# Side-chain swaps in a minibinder against DNA gyrase subunit A

The target is DNA gyrase subunit A from Acidobacteriota.

Target sequence: MYWLKVYEIPDVGSAGRGKAIVNLANLSAEEKVRALLSVKDFDANVSVLMATRKGTVKKTSLEGFNNPTQRGIIAMGVPEDDELIAAELVSGQETVLIGTHDGMCIRFPHTDIRAMGRQAYGVIGIRLDEGDYVVSMIASTNENDMVLSVTERGFGKRTAVEEYRTQGRGGKGIINVKTTEKNGKVVAIMRVQEDADVLVMTANGKLIRVRSQDIRAVGRATQGVRLIHLDEDDKVTAATLVEPEAKTEDEVSPTVH

Starting binder sequence: HEKFLYKVESTKLGKLRIAYLYLDEEAGVYRVYYASGKIIEFKKSPDYTPKEVAHLVAEQMRR

The predicted pose of the binder on its target:
């Protein structure tokens, strides 16, 4: 049994931004906390959608977490050989995209996932070939949203959500990235807007910031283009989004109306 | 000399991985000490925050 802590996290002297920091806290030998969500507003129409490394998904309404002494606690049953890797808030007409290390992607409406109790194990979101695993899950309400994919050998691309046809939950998906020895396997996928920036980190300590608009938009089933030059023994190990403006939005204002 | 910022924890397949993130203002780097003994430095930059560095380190250790 694995537990997700979801709570409002004000930084010292700052407002909660709704961004999640993924921290792992082992509460006991049987419990693991896999994700940390910062929730600014507990709207009864909002659900938390969760995905695991092995392709299982679960959706749970936030309405059940309005108790002040239990705020920010969401439970998902995760087998010992699986891990929670992503959590997203969904409330309306979002479609979900799940991307894999081997470069597969499935897209389906989040409403294909029925809301479940806190302790449910979930249902199959994507079927994986042996050795493959989920690297990211994103939610999108706009066909013109862009999906950024980043690979181990430092390639990346943006592809419009509309290019990923919706299909039934629990299928094998379609090719997102044509993975080869040149570009490597997929590290992450992210929903990006043109004014968003991306941080890319390598095993050897290289850390760069790239503007989304500078990353070529291409179709699915492509290798992408080189984002970063790597030494032969280096590889991309993580990527994340940043806001393009340097701003202290995480300051808490006690007089906010 | 260097200021402690974050203890970063990640679990992969039941194995706990730990790193400690420091800021060395004089050297102008973020310094990450992994429990394995590995040390990686990232140049301090206005392009990213220490919280973003900690998040990336957590993502790296999970993968």
């Amino acid at each position: 049994m694995y537990w997700l802590k979801v709570y409002e996290i004000p930084d010292v002297g700052s407002a909660g931004r709704g961004k999640a920091i993924v921290n792992l806290a082992n509460l006991s030998a049987e419990e693991k906390v896999r994700a940390l969500l910062s929730v600014k507003d507990f709207d009864a129409n909002v659900s938390v959608l969760m995905a695991t490394r092995k392709g299982t998904v679960k959706k749970t309404s936030l309405e059940g977490f309005n108790n002040p002494t239990q705020r920010g606690i969401i439970a998902m049953g995760v087998p010992e050989d699986d891990e929670l890797i992503a959590a997203e808030l969904v409330s309306g007409q979002e479609t979900v995209l799940i991307g894999t290390h081997d470069g597969m992607c499935i897209r389906f409406p989040h409403t294909d996932i029925r809301a479940m109790g806190r302790q449910a194990y979930g249902v199959i979101g994507i079927r994986l070939d042996e050795g493959d695993y989920v690297v990211s899950m994103i939610a999108s309400t706009n066909e013109n949203d862009m999906v950024l994919s980043v690979t181990e050998r430092g390639f990346g691309k943006r592809t419009a959500v509309e290019e990923y046809r919706t299909q039934g939950r629990g299928g094998k998906g379609i090719i997102n990235v044509k993975t080869t020895e040149k570009n490597g396997k997929v590290v992450a996928i992210m929903r990006v807007q043109e004014d968003a920036d991306v941080l890319v980190m390598t095993a050897n300590g290289k850390l760069i910031r790239v503007r989304s608009q500078d990353i070529r938009a291409v179709g699915r089933a492509t290798q992408g283009v080189r984002l970063i030059h790597l030494d032969e023994d280096d590889k991309v190990t993580a990527a994340t989004l940043v806001e393009p403006e340097a701003k202290t939005e995480d300051e808490v204002s006690p007089t906010v109306h | 000399h260097e200021k402690f910022l974050y203890k970063v924890e990640s679990t992969k397949l039941g194995k706990l991985r730990i790193a400690y993130l420091y800021l060395d203002e004089e050297a102008g780097v973020y310094r990450v000490y992994y429990a394995s003994g590995k040390i990686i430095e990232f140049k301090k930059s206005p392009d990213y925050t220490p919280k973003e560095v900690a998040h990336l380190v957590a993502e790296q250790m999970r993968r």

All structures and binding effects described here are model predictions, not experimental findings.

## Phenylalanine in place of Asp47

The binder's loop residue Asp47 rests against the target's Arg209 and forms a backbone hydrogen bond with it. The phenylalanine variant's predicted affinity for the target falls sharply.

No reliable binding pose emerges. Losing a negative charge beside arginine may be the cause. The starting sequence remains the working design.

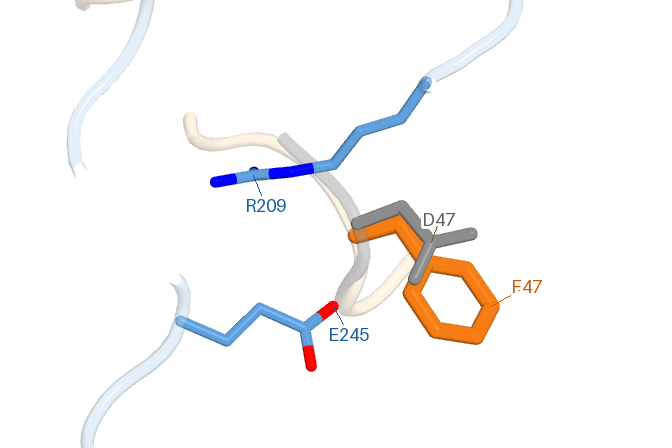
Phenylalanine (orange) in place of Asp47 (gray), with the target's Arg209 and Glu245 (blue). Each close-up shows one of several predicted models, with close polar atoms joined by dashes; a bond that most other predictions lack is treated as absent in the text.

## Tyrosine in place of Lys51

Lys51, in the binder's helix, has no stable contact with the target. Tyrosine here is a predicted improvement on the working design.

The binder shifts, but Tyr51 finds no lasting partner either, so the contacts do not explain the gain. The swap is carried forward.

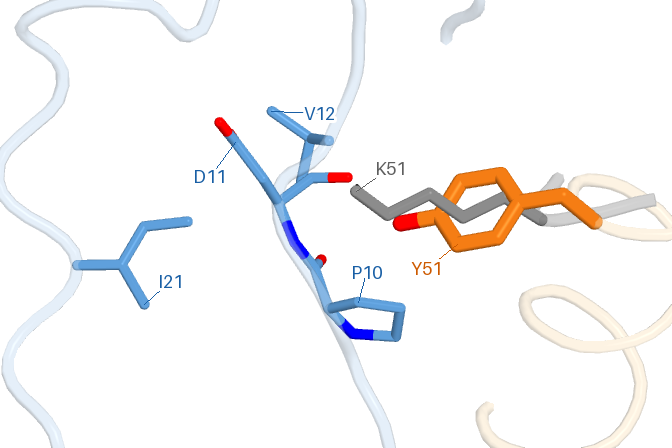
Tyrosine in place of Lys51, with the target's Pro10, Asp11, Val12 and Ile21.

## Arginine in place of Pro46

Pro46 lies in a binder loop, without consistent target contact. The computed consequence of arginine for complex formation is a loss.

Arg46 only grazes the target's Glu245. Proline restricts the backbone and may help position the binder's neighboring Asp47 and Tyr48, so losing it could loosen the loop. Pro46 stays.

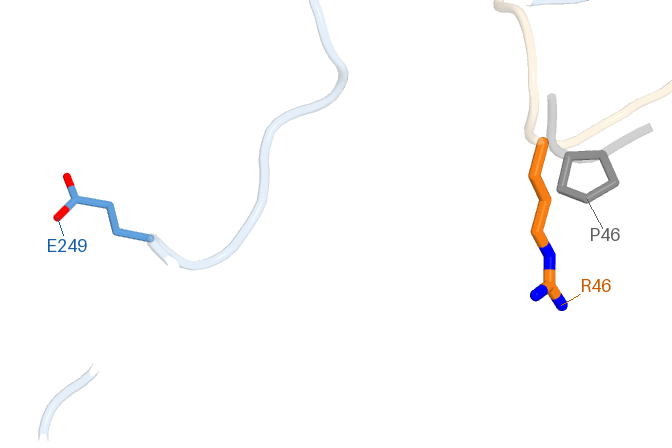
Arginine in place of Pro46, with the target's Glu249.

## Phenylalanine in place of Gly14, histidine in place of Pro46

Neither of these binder loop residues holds a steady target contact. Together, the swaps appear to impair predicted binding severely.

The variant cannot be placed on the target with confidence and is dropped. Glycine and proline both shape loops in unusual ways, so either replacement could be responsible.

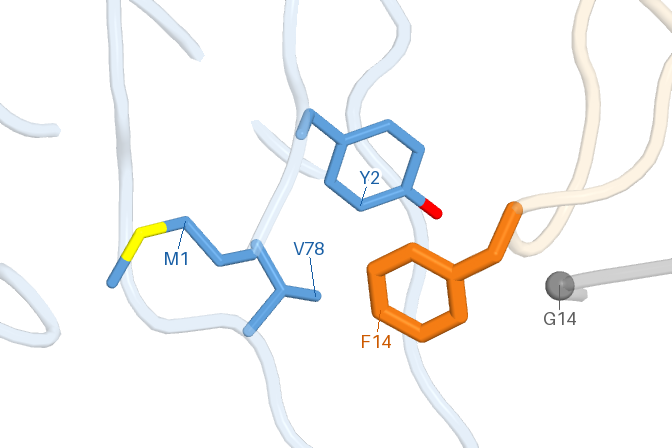
Phenylalanine in place of Gly14, with the target's Met1, Tyr2 and Val78.

## Leucine in place of Glu59

Glu59, in the binder's helix, brushes the target's Ala238. The binder with leucine is predicted to be a much stronger hit than the working design.

Leu59 lightly touches the target's Ala238, Ala239 and Thr240, and in the shifted pose the binder's Arg63 meets the target's Thr237. Leucine probably spares the cost of stripping water from a carboxylate beside this largely nonpolar strand. It joins the working design.

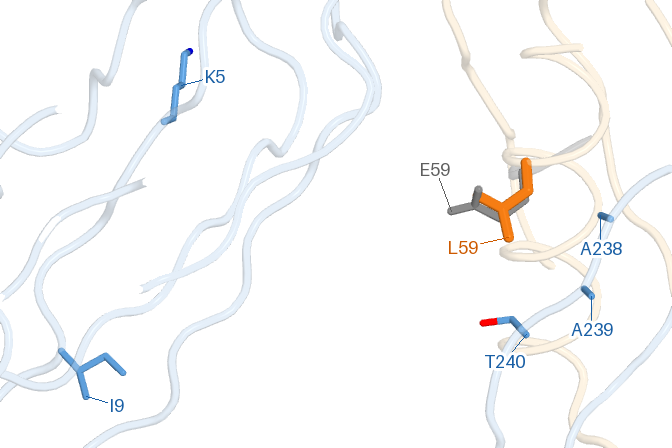
Leucine in place of Glu59, with the target's Ala238, Ala239 and Thr240.

## Isoleucine in place of Leu56

The binder's helical Leu56 nestles among the target's Leu199, Met201, Leu207, Ala238, Ala239 and Thr240. The isoleucine variant's modelled affinity decreases.

Ile56 trades the target's Ala239 for Val200. The binder's Glu52 and Leu59 gain packing, but its Gln60 and Arg63 lose theirs against the target's Thr237. Branching nearer the backbone seems to seat the helix less well. Leucine is retained.

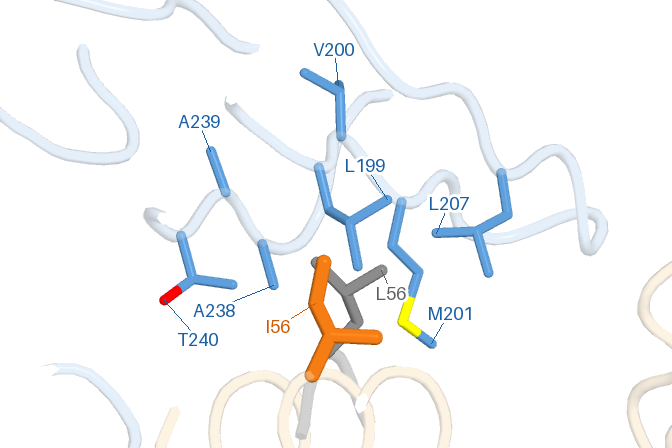
Isoleucine in place of Leu56, with the target's Leu199, Val200, Met201, Leu207 and Ala239.

## Isoleucine in place of Thr11, tryptophan in place of Asp47

Thr11, in the binder's first strand, skims the target's Tyr2 and Glu83, while Asp47 lies against the target's Arg209. The pair is a predicted regression from the working design.

Ile11 brushes the target's Leu24, Leu27 and Glu83, and Trp47 preserves both the packing and the backbone hydrogen bond with Arg209. The lost charge may again matter, although the swaps cannot be separated. Neither is kept.

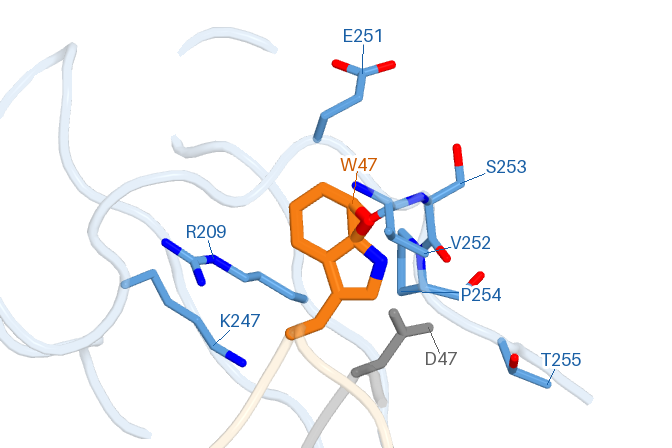
Tryptophan in place of Asp47, with the target's Arg209, Lys247 and Glu251 through Thr255.

## Valine in place of Glu9, leucine in place of Gly14

The binder's strand residue Glu9 just reaches the target's Ser28, and its loop residue Gly14 grazes the target's Tyr2. For complex formation, the computed result is a large loss.

The binder adopts a different pose, in which neither new residue keeps a contact. Both variants lacking Gly14 fare badly, hinting that the loop needs glycine, but neither isolates it. The pair is discarded.

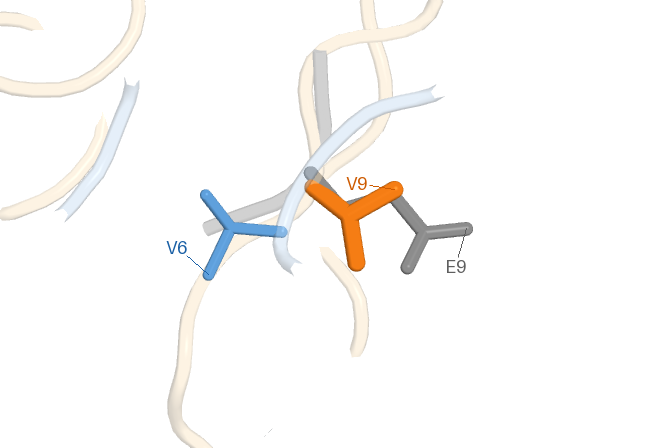
Valine in place of Glu9, with the old binder overlaid on the new pose and the target's Val6 shown.

## Tryptophan in place of Gln60

Gln60, in the binder's helix, lies against the target's Met201 and Thr237 and hydrogen-bonds to the latter. Tryptophan appears to impair modelled binding greatly.

Trp60 touches the same residues without the hydrogen bond, and the binder's Arg63 loses its packing against Thr237. The bulky indole may fit this site poorly. Gln60 stays.

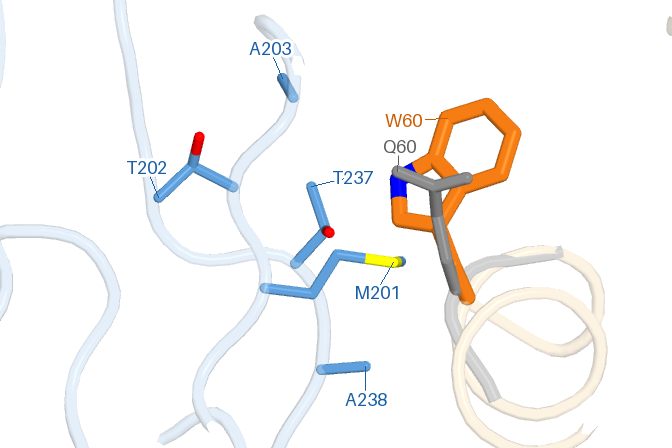
Tryptophan in place of Gln60, with the target's Met201, Ala203 and Thr237.

## Asparagine in place of Leu56, aspartate in place of Arg62

In the binder's helix, Leu56 covers the target's nonpolar patch and Arg62 hydrogen-bonds to the backbone of the target's Leu84. With both swaps, the binder is expected to be a far weaker hit.

No dependable pose is found. A polar amide on the patch and a negative charge near the target's Glu83 are both plausible causes. The working design is unchanged.

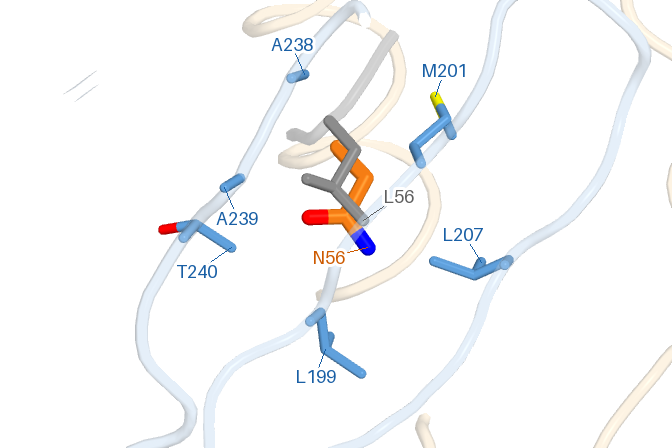
Asparagine in place of Leu56, overlaid on the earlier design's pose, with the target's Leu199, Met201 and Leu207.

## Valine in place of Leu56

The binder's Leu56 spans from the target's Leu199, Met201 and Leu207 to its strand at Ala238 through Thr240. The valine variant's predicted affinity drops steeply.

Val56 keeps the first group but loses that strand, and added packing by the binder's Glu52 and Leu59 does not compensate. Valine is probably too short to bridge the patch, and it is not adopted.

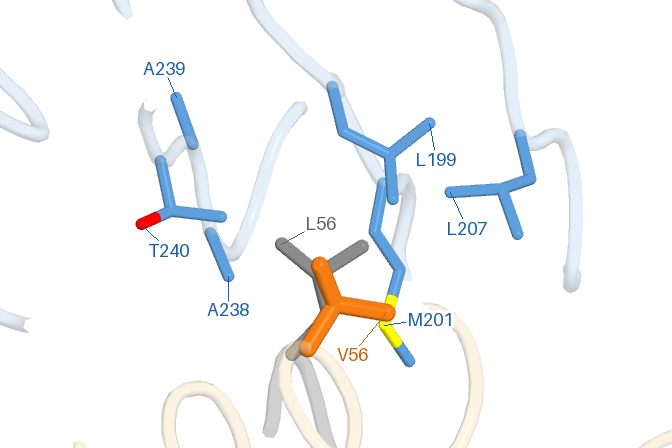
Valine in place of Leu56, with the target's Leu199, Met201, Leu207 and Ala238 through Thr240.

## Alanine in place of Ser10, aspartate in place of Glu41

Ser10, in the binder's first strand, has no regular partner, and Glu41, in its fourth, skims the target's Gly205. This variant is a computed improvement on the working design.

The pose moves, yet Ala10 remains without a partner and Asp41 still only skims Gly205, leaving the gain unexplained. Both swaps are carried forward.

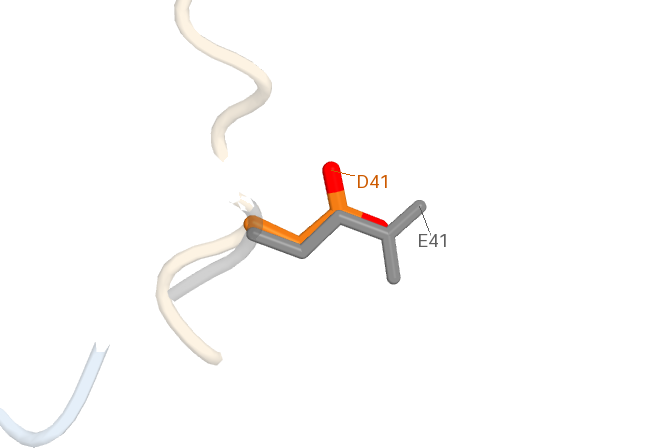
Aspartate in place of Glu41, with no target residue near enough to draw.

## Tyrosine in place of Arg62

The binder's Arg62 now forms a salt bridge with the target's Glu83, alongside its hydrogen bond to the Leu84 backbone. Tyrosine brings a predicted loss in complex formation.

Tyr62 keeps the hydrogen bond and lies against the target's Arg34, Leu84 and Ile85, but cannot form the salt bridge. The binder's Arg63 also loses its bridge to the target's Glu152, though it gains a hydrogen bond to the Val187 backbone. Charge pairing seems worth more here than aromatic packing. Arg62 stays.

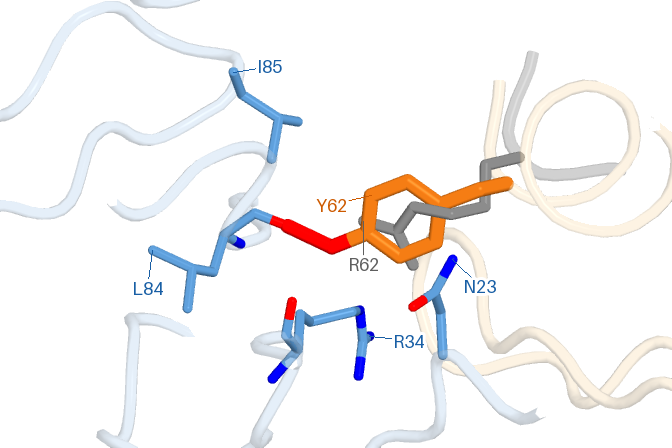
Tyrosine in place of Arg62, with the old binder overlaid on the new pose and the target's Arg34, Leu84 and Ile85 shown.

## Tyrosine in place of Gln60

The binder's Gln60 still touches the target's Met201 and hydrogen-bonds to Thr237. Tyrosine appears to have little effect on predicted binding.

Tyr60 keeps and loses the same contacts as tryptophan, so the missing hydrogen bond alone cannot explain tryptophan's penalty. The smaller ring may simply be easier to accommodate. The working design keeps glutamine.

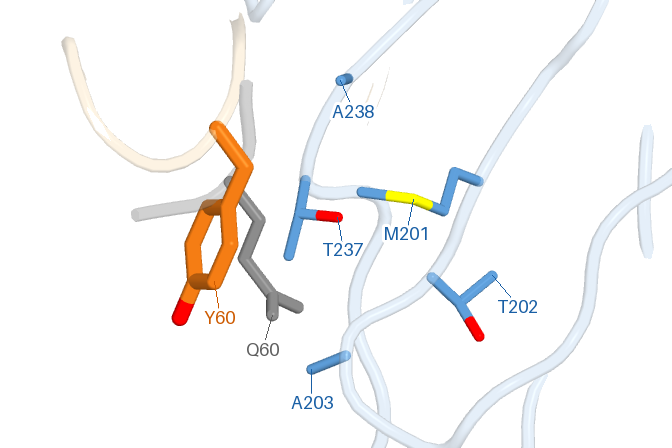
Tyrosine in place of Gln60, with the target's Met201, Ala203 and Thr237.

## Asparagine in place of Lys12, tyrosine in place of Phe42

In the binder's strands, Lys12 sits near the like-charged target residue Arg53, and Phe42 rests on the target's Met201, Gly205 and Leu207. The variant is modelled as a hit comparable to the working design.

Asn12 removes the like-charge pairing and grazes the target's Glu83. Tyr42 exchanges the target's Leu207 for Lys206 and hydrogen-bonds to the Thr202 backbone, while the binder's Gln60 loses its packing against Met201. Gains and losses may cancel. Neither swap is retained.

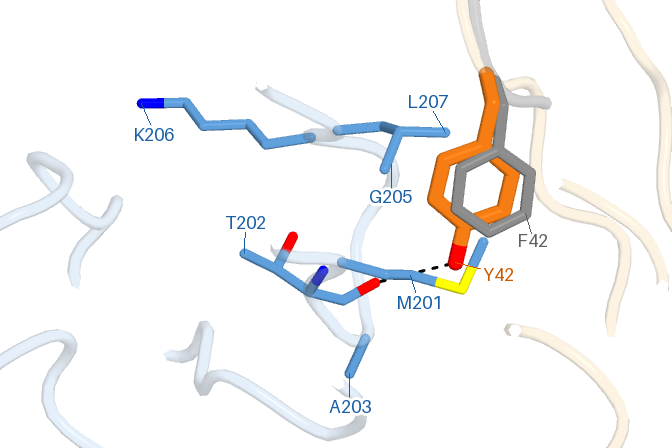
Tyrosine in place of Phe42, with the target's Met201, Thr202 and Gly205 through Leu207.

## Methionine in place of Leu59

The binder's Leu59 lightly contacts the target's Ala238 through Thr240. Methionine makes essentially no difference to computed complex formation.

Met59 settles against Thr240, suggesting that being nonpolar matters more here than exact shape. Leucine stays.

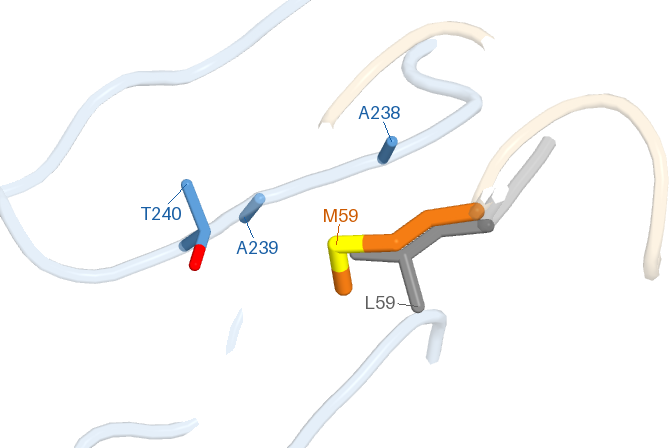
Methionine in place of Leu59, with the target's Ala238, Ala239 and Thr240.

## Alanine in place of Tyr48, tyrosine in place of Glu52

The binder's loop residue Tyr48 covers the target's Leu199 and Leu207, and its helical Glu52 also meets Leu199. This variant's predicted affinity decreases greatly.

Ala48 still touches both leucines. Tyr52 adds the target's Val242 and Glu243, hydrogen-bonding to the latter's backbone, but the binder's Leu56 loses Leu207. Removing the Tyr48 ring may loosen the nonpolar cluster, though Tyr52 could also be responsible. Both swaps are dropped.

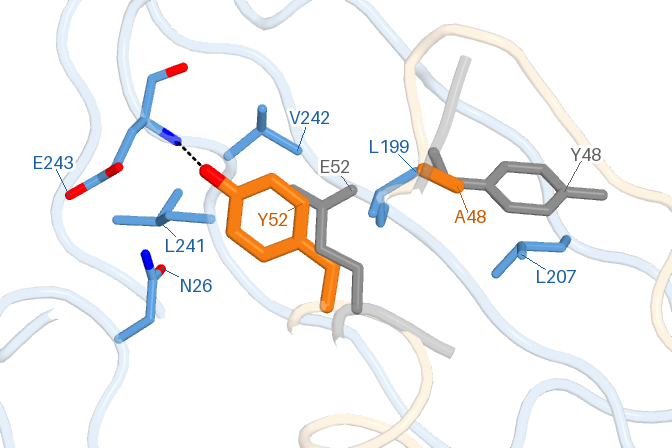
Alanine in place of Tyr48 and tyrosine in place of Glu52, with the target's Leu199, Leu207, Val242 and Glu243.

## Glutamate in place of Asp41, tyrosine in place of Gln60

The binder's Asp41 skims the target's Gly205, while Gln60 engages the target's Met201 and Thr237. The pair is a predicted regression from the working design.

Glu41 also skims Gly205, and Tyr60 again packs without the hydrogen bond. Since Tyr60 alone changes little, the shorter aspartate seems preferable at position 41, at least alongside tyrosine, although the contacts do not show why. Neither swap is kept.

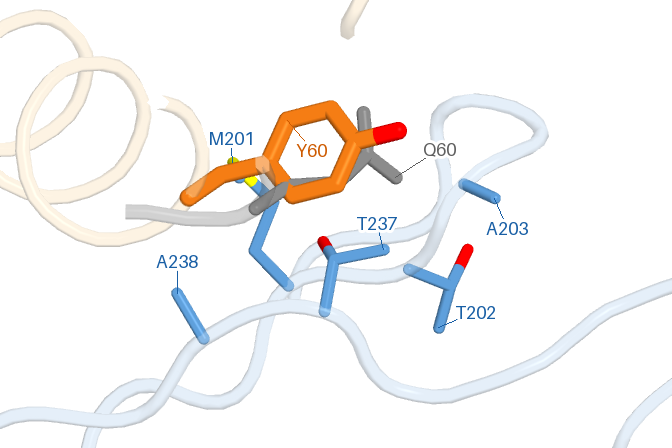
Tyrosine in place of Gln60, with the target's Met201, Thr237 and Ala238.

## The best design and what this target wants

The best design carries Ala10, Asp41, Tyr51 and Leu59. It is predicted to bind far better than the start, with a confidently modelled interface.

Final binder sequence: HEKFLYKVEATKLGKLRIAYLYLDEEAGVYRVYYASGKIIDFKKSPDYTPYEVAHLVALQMRR

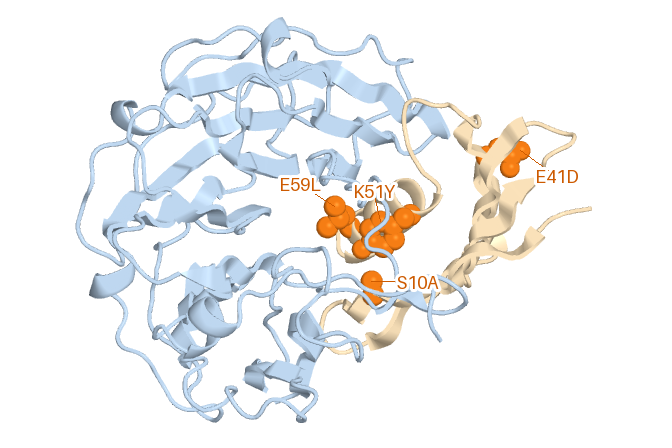
The final complex, with the target pale blue, the binder pale orange and side chains that differ from the start as orange spheres.

The predictions favor nonpolar cover for the target's Leu199, Met201 and Leu207, supplied by the binder's Phe42, Tyr48 and Leu56. Position 56 prefers leucine to isoleucine and especially to valine. Position 59 does much better with leucine than glutamate, and methionine serves about as well.

Around this core, the predictions favor complementary charges: binder Asp47 beside target Arg209, and binder Arg62 paired with target Glu83. The binder's Arg63 also pairs with the target's Glu152, though no variant tests it. Binder position 60 accepts glutamine or tyrosine, while Tyr51 and the Ala10 and Asp41 pair are favored without a clear structural reason.

The predictions argue against tryptophan at binder position 60 and aromatic rings at 47 or 62. They also favor keeping Pro46 and, on the weaker evidence of paired swaps, Gly14 and Tyr48.